User: How can a small binder cover a helical surface where exposed hydrophobic side chains lie beside acidic ones, burying the first kind while finding polar partners for the second? The target is the PTS lactose/cellobiose transporter subunit IIA from Entomospira.

Target sequence: MSEELNLEEAIFTIIASAGEARGKVFEAMSLAEAGKIGEAKARYAEADTELHAAHKIQTGFIQQESGGNPVEISMLFLHAQDHLMTAISEKALTEKIINLHAKVADLDARLRALEGK

Starting minibinder: SRRAVRRLERTLRRAEDRHDELVADYENFDGDDGSERAMKLHKAQQGFSIIVALLALELAVRKGTITADRLNGYLDIAEGQLAAL

The two are predicted to dock like this:
Amino acid sequence: MSEELNLEEAIFTIIASAGEARGKVFEAMSLAEAGKIGEAKARYAEADTELHAAHKIQTGFIQQESGGNPVEISMLFLHAQDHLMTAISEKALTEKIINLHAKVADLDARLRALEGK
Amino acid sequence: SRRAVRRLERTLRRAEDRHDELVADYENFDGDDGSERAMKLHKAQQGFSIIVALLALELAVRKGTITADRLNGYLDIAEGQLAAL
Repeated sequence: MSEELNLEEAIFTIIASAGEARGKVFEAMSLAEAGKIGEAKARYAEADTELHAAHKIQTGFIQQESGGNPVEISMLFLHAQDHLMTAISEKALTEKIINLHAKVADLDARLRALEGK
Repeated sequence: SRRAVRRLERTLRRAEDRHDELVADYENFDGDDGSERAMKLHKAQQGFSIIVALLALELAVRKGTITADRLNGYLDIAEGQLAAL
């Protein structure tokens, strides 16, 4: 059974999880740039899992407010949501970047085969 | 406890110092490698994120809404993230 976090703990957890996911997203991009497409996709999947967990925490507070239980709004809470939304956007772009590098790796392999014929 | 609160204060100072280093590293980068520039910016942004996360813990301490055990657990996470920068 999951334990409910107070607002401050949720702020920390959202920021920490979004930060972890961003780190994995940037590692995935570096791996893709190096042609390690399989490793890039694995790291991307880890980032996706981390962001999903953080997003559920934010959704819980939205559902609390929509159910008539006001949530205290603060600059720290707004900042945590900003981190989450930014990380989600970066993850979506990273998927496209990984796919582009997969295409480049494929084209490079085909070129090398032609050069070695 | 006072020991956990002092740990939070030390970790926050370390995060602030590291963030300053990362910002300077980004701002002083004068190369033309866009990927390297983006990585430096990312690291500086993560340094700032760690500071804000620690401020949330400081607020929890001031409100008395966090136990020493939970605070130490969160500090383990933050310190690990800081060390990776």

Advisor: The binder lays its second helix along target Glu8, Phe12, Ile15, Arg22, Phe26 and His79, while its third helix meets target Glu9, Phe12 and Ala16. All structures and binding outcomes here are computed predictions, not measurements.

User: Binder Ala53, in helix 2, rests against target Phe12 and Ile15. Should the A53E variant bind worse than the starting design?

Advisor: Yes, it is predicted to bind worse. Glu53 keeps those contacts and reaches target Ala16, but probably pays for crowding a larger, charged group into a hydrophobic patch. The starting design remains the current lead.

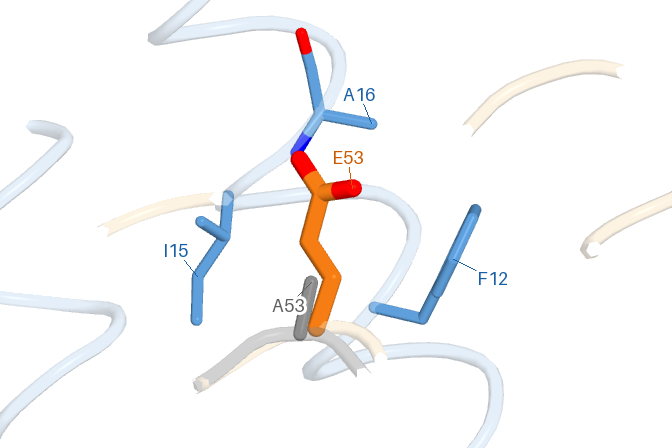
A53E, with the old side chain in gray, the new one in orange, and target Phe12, Ile15 and Ala16 in blue. Each close-up shows one of several predicted models, with close polar atoms joined by dashes; some don't hold up in repeat predictions, and the text doesn't count them.

User: A turn along, binder Leu57 also touches target Phe12. If we make L57R, do we lose affinity?

Advisor: Yes, predicted affinity falls sharply. No reliable bound arrangement emerges, so the new contacts are unknown. Leucine likely gives the aromatic ring a nonpolar cover that charged arginine cannot replace.

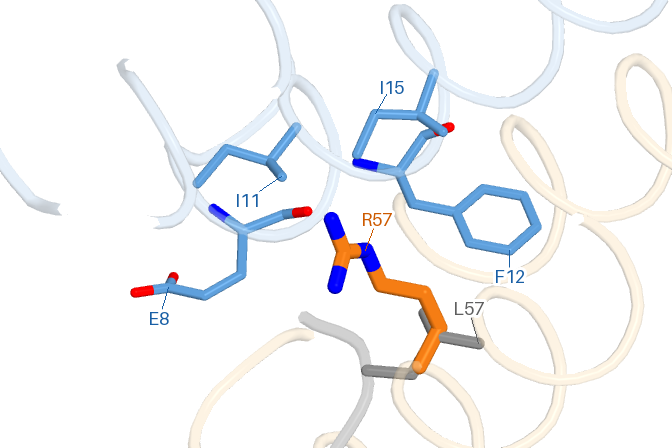
L57R laid onto the earlier pose, near target Glu8, Ile11, Phe12 and Ile15.

User: Binder Ala68, in helix 3, has no steady contact with the target. Does A68D leave binding better or worse?

Advisor: Neither; predicted binding is about equal. Aspartate finds no partner either, which probably explains why its charge is tolerated. The substitution is not kept.

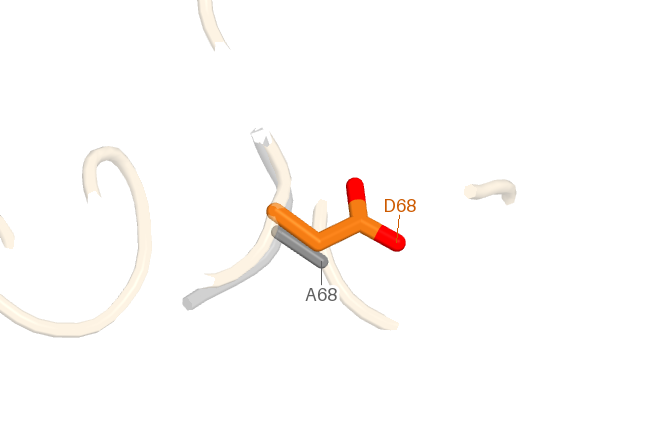
A68D, with no target residue close enough to draw.

User: Binder Ile77, in helix 3, leans on target Phe12. True or false: I77T strengthens binding.

Advisor: False; modelled binding is essentially unchanged. Threonine still touches the ring, suggesting that a smaller branched side chain is enough here. The current lead keeps isoleucine.

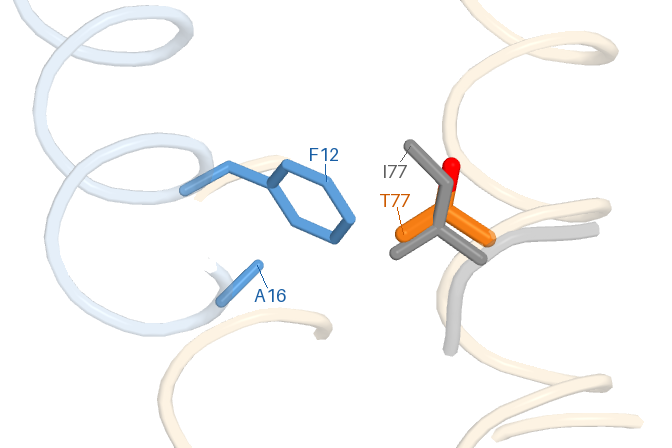
I77T beside target Phe12 and Ala16.

User: Binder Ser35, in helix 2, hydrogen-bonds to target Glu33. Should S35K bind worse than the current lead?

Advisor: Yes, the prediction is worse, even though Lys35 forms a salt bridge with Glu33. The contacts alone don't explain this; perhaps restraining a long, flexible side chain costs more than the charge pair returns.

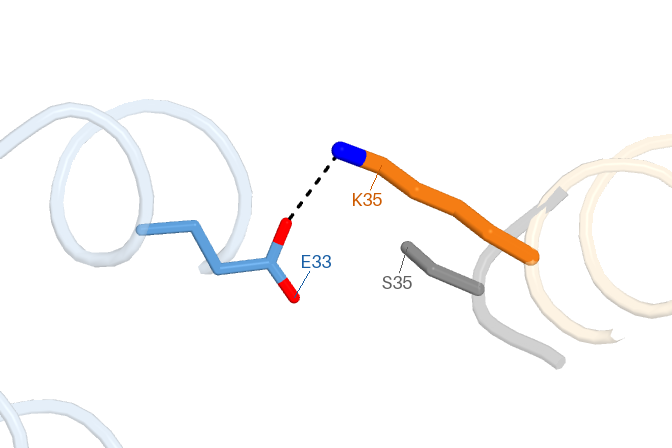
S35K beside target Glu33.

User: Binder Arg70, in helix 3, lies against target Glu9 and forms a salt bridge with it. Does R70M cost affinity?

Advisor: Yes, computed affinity drops steeply, and the binder can no longer be placed with confidence. Methionine is long but uncharged, so the pairing with Glu9 is probably what is missing.

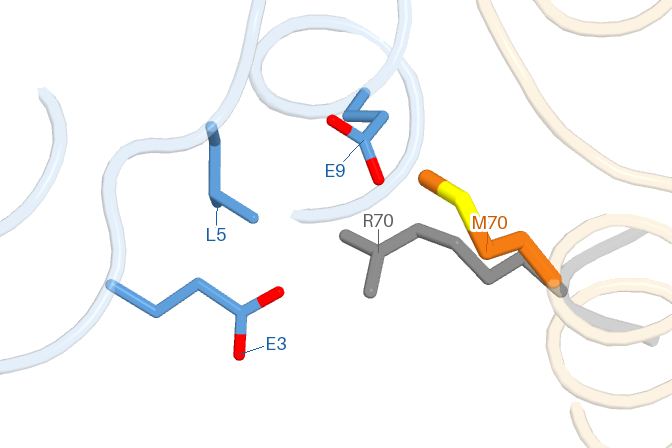
R70M with target Glu3, Leu5 and Glu9.

User: Binder Gln81, in helix 3, touches target Ala16 and hydrogen-bonds to its backbone. Is binding better or worse with Q81W?

Advisor: Far worse, by prediction, with no dependable pose. The rigid indole is likely too bulky to sit so near the target helix, and poorly placed to reproduce glutamine's hydrogen bond.

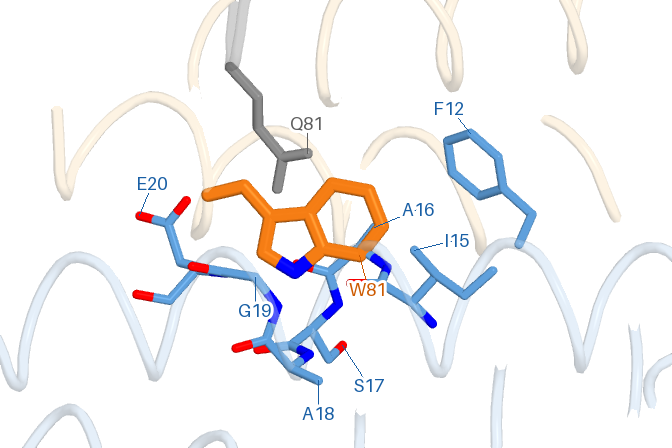
Q81W laid onto the earlier pose, near target residues including Phe12, Ala16 and Glu20.

User: Binder Leu59, in helix 2, sits against target Glu8. True or false: L59H strengthens binding.

Advisor: False; binding is expected to weaken. His59 hydrogen-bonds to Glu8 and also touches target Glu72 and Ile73, while binder Lys63 loses its salt bridge to Glu72. A mostly neutral histidine may compensate poorly for taking water away from these acids.

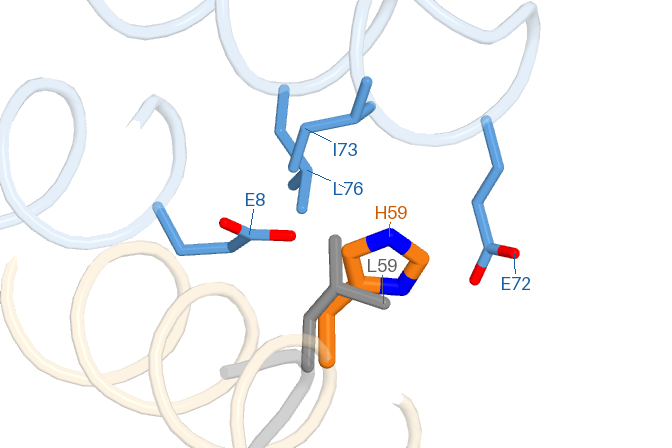
L59H among target Glu8, Glu72, Ile73 and Leu76.

User: Binder Ala38, in helix 2, only grazes target Phe26. Should A38H bind worse than the current lead?

Advisor: Yes, it is modelled as worse. His38 does settle against Phe26, so the contacts leave the loss unexplained. More contact need not mean a more favorable interface.

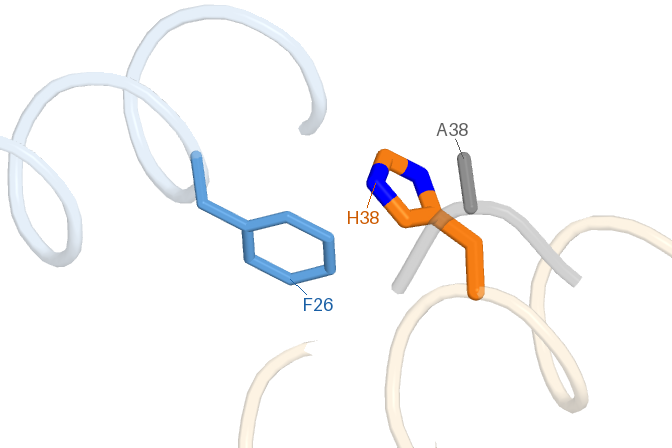
A38H beside target Phe26.

User: Binder Val52, in helix 2, nestles against target Ile15 and His79. If we make V52I, do we lose affinity?

Advisor: Yes, the predicted loss is large, and the bound geometry becomes uncertain. Isoleucine adds just one carbon, which suggests that this spot has very little spare room.

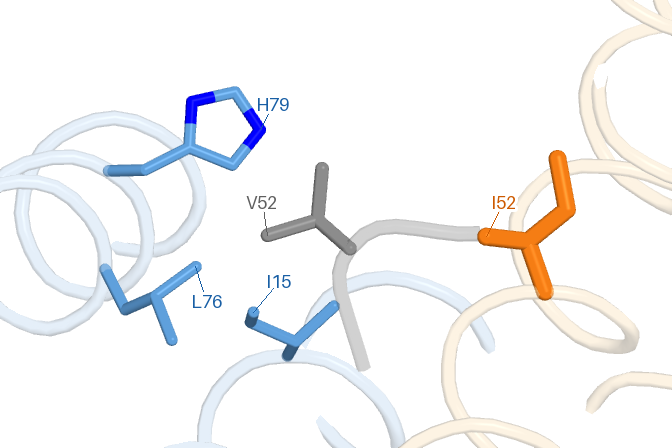
V52I laid onto the earlier pose, with target Ile15, Leu76 and His79.

User: Binder Lys63, late in helix 2, runs alongside target Glu8 and forms salt bridges with it and target Glu72. Tell me whether K63S binds better or worse.

Advisor: Much worse in the prediction, which yields no trustworthy complex. Serine is short and neutral, so it probably leaves this acidic patch without a positive partner.

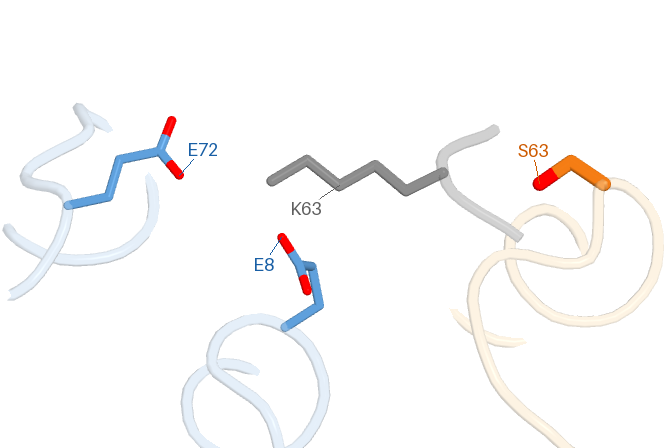
K63S laid onto the earlier pose, with target Glu8 and Glu72.

User: Back to binder Ala53, against target Phe12 and Ile15. True or false: A53G strengthens binding.

Advisor: True, predicted binding improves, and this variant becomes the current lead. Gly53 only brushes those residues, binder Ile66 gains contact with target Glu9, and binder Lys63 loses its bridge to target Glu72, which is apparently dispensable. Glycine usually destabilizes a helix, but removing the methyl may let the binder seat better. A shortage of space would also fit the A53E result.

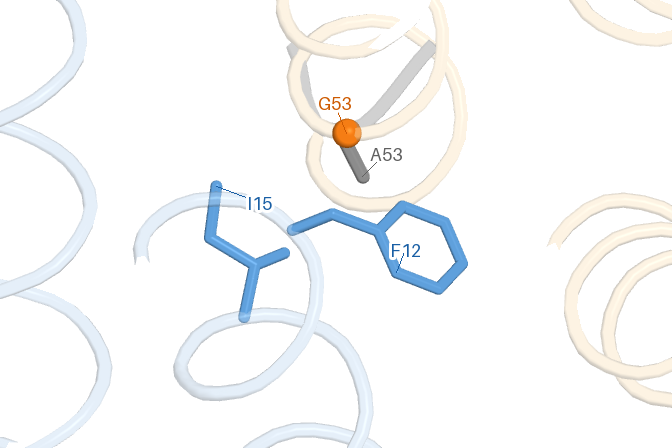
A53G facing target Phe12 and Ile15.

User: Binder Tyr74, in helix 3, hydrogen-bonds to target Glu9 and lies against both it and target Phe12. Should adding Y74E make the current lead bind worse?

Advisor: Yes, far worse by prediction. The binder adopts a different pose, in which Glu74 has no lasting target contact. Losing the aromatic ring and bringing a negative charge near Glu9 probably both contribute.

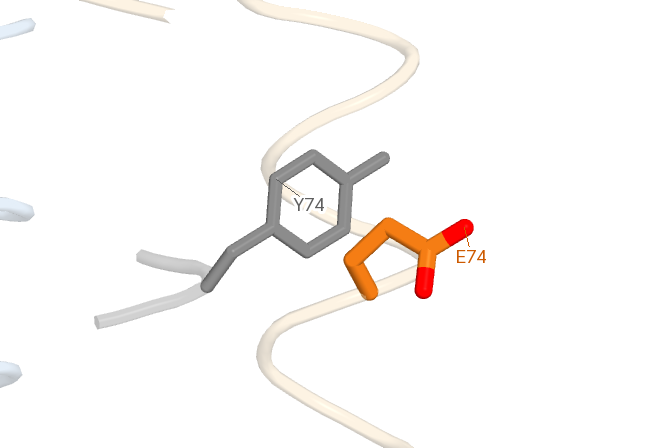
Y74E with the old binder laid onto the new pose, and no target residue close enough to draw.

User: The current lead still has Leu59 against target Glu8. If we make L59R, do we lose affinity?

Advisor: No, we are predicted to gain it. Arg59 stays against Glu8, forms salt bridges with it and target Glu72, and hydrogen-bonds to target Ser74. Unlike histidine, arginine has long reach and a dependable positive charge, which likely suit this patch. The current lead is now A53G+L59R.

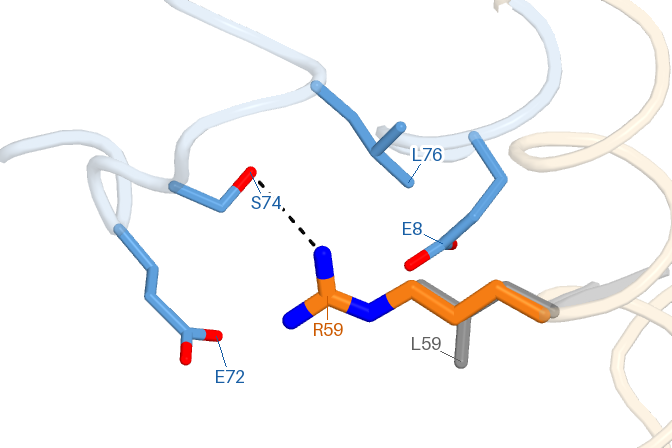
L59R among target Glu8, Glu72, Ser74 and Leu76.

User: Binder Thr65, in the loop between helices 2 and 3, makes a backbone hydrogen bond to target Asn6. Is T65Q better or worse?

Advisor: Neither; computed binding looks about equal, so threonine stays. The bond survives, presumably because it doesn't depend on the side chain. Binder Ser49, Leu55 and Ala56 gain packing with target His79, Leu76 and Glu8 respectively, while binder Lys63 and Ile66 lose theirs with target Glu8 and Glu9.

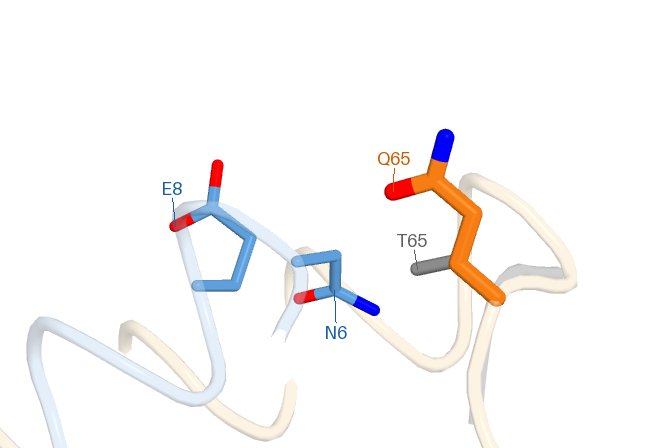
T65Q near target Asn6 and Glu8.

User: Binder Ala60, in helix 2, touches target Glu8. True or false: A60Q strengthens binding.

Advisor: False; modelled binding gets much weaker, with no convincing placement of the binder. Alanine probably fits a close approach between the helices that glutamine would force apart.

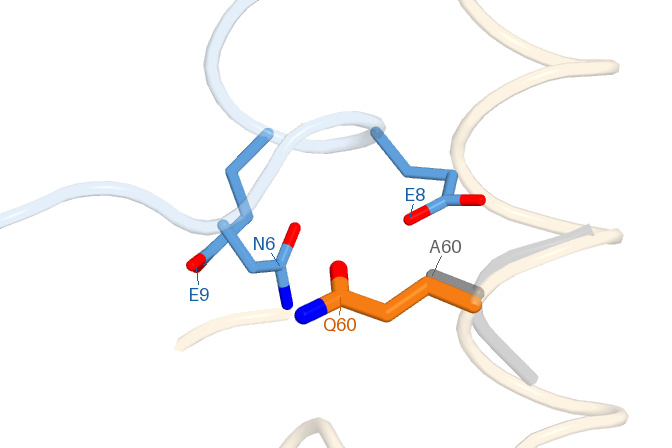
A60Q near target Asn6, Glu8 and Glu9.

User: Binder Gln46, in helix 2, rests on target Gly19 and hydrogen-bonds to its backbone. Should Q46N bind worse than the current lead?

Advisor: No, it is expected to bind better, and the substitution is kept. Asn46 retains the backbone bond and adds hydrogen bonds to target Arg22 and His83. Nearby, binder His42 gains a backbone hydrogen bond to Arg22, and binder Ser49 meets target His79. The shorter side chain seems to place its amide better within this polar cluster.

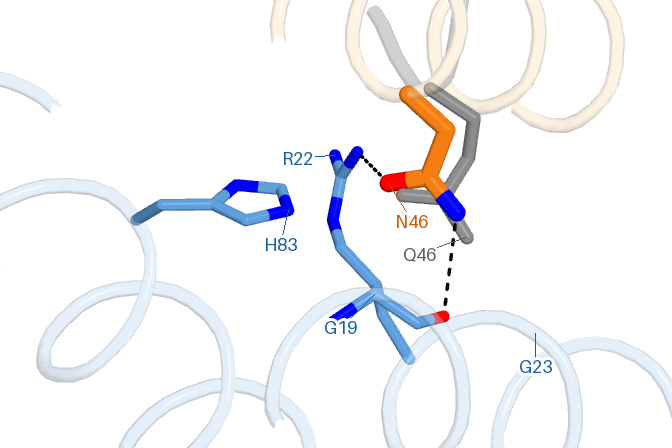
Q46N among target Gly19, Arg22, Gly23 and His83.

User: Which design comes out best, and what does this target want from a binder?

Advisor: The best is Q46N+A53G+L59R, predicted to bind far better than the start, with a confidently modelled interface.

Final sequence: SRRAVRRLERTLRRAEDRHDELVADYENFDGDDGSERAMKLHKAQNGFSIIVGLLALERAVRKGTITADRLNGYLDIAEGQLAAL

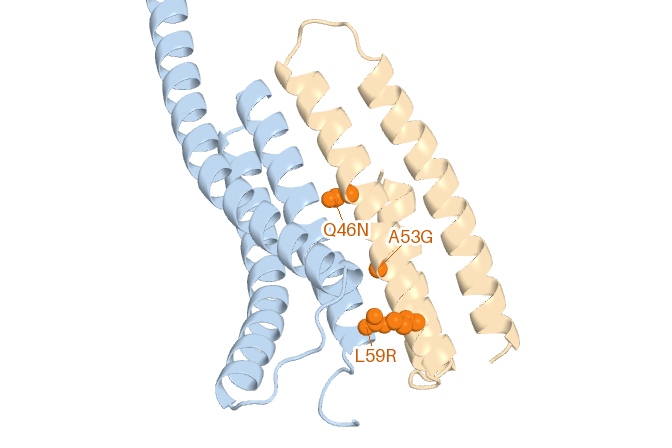
The final complex, with the target in pale blue, the binder in pale orange, and the side chains changed by Q46N+A53G+L59R as orange spheres.

The predictions favor a close, uncharged fit around target Phe12 and Ile15, with leucine at binder position 57, tyrosine at 74, valine at 52 and glycine at 53. They also favor positive side chains facing the neighboring acids: binder Arg70 for target Glu9, and binder Arg59 and Lys63 for target Glu8, with a small Ala60 between them. In the final complex, Arg59 keeps its bridge to Glu8 and touches target Leu76, but no longer shows its links to target Glu72 and Ser74.

Farther along, they favor polar side chains of suitable length: binder Asn46 for target Gly19, Arg22 and His83, binder Gln81 for the backbone of target Ala16, and binder Ser35 for target Glu33. Binder positions 65, 68 and 77 tolerate the substitutions tried, without predicted gain.

The predictions argue against charge at binder positions 53, 57 and 74, against removing it at 63 or 70, and against extra bulk at 52, 60 and 81. They also caution against judging a substitution by its new contacts alone, since binder Lys35, His38 and His59 each make new interactions yet weaken predicted binding.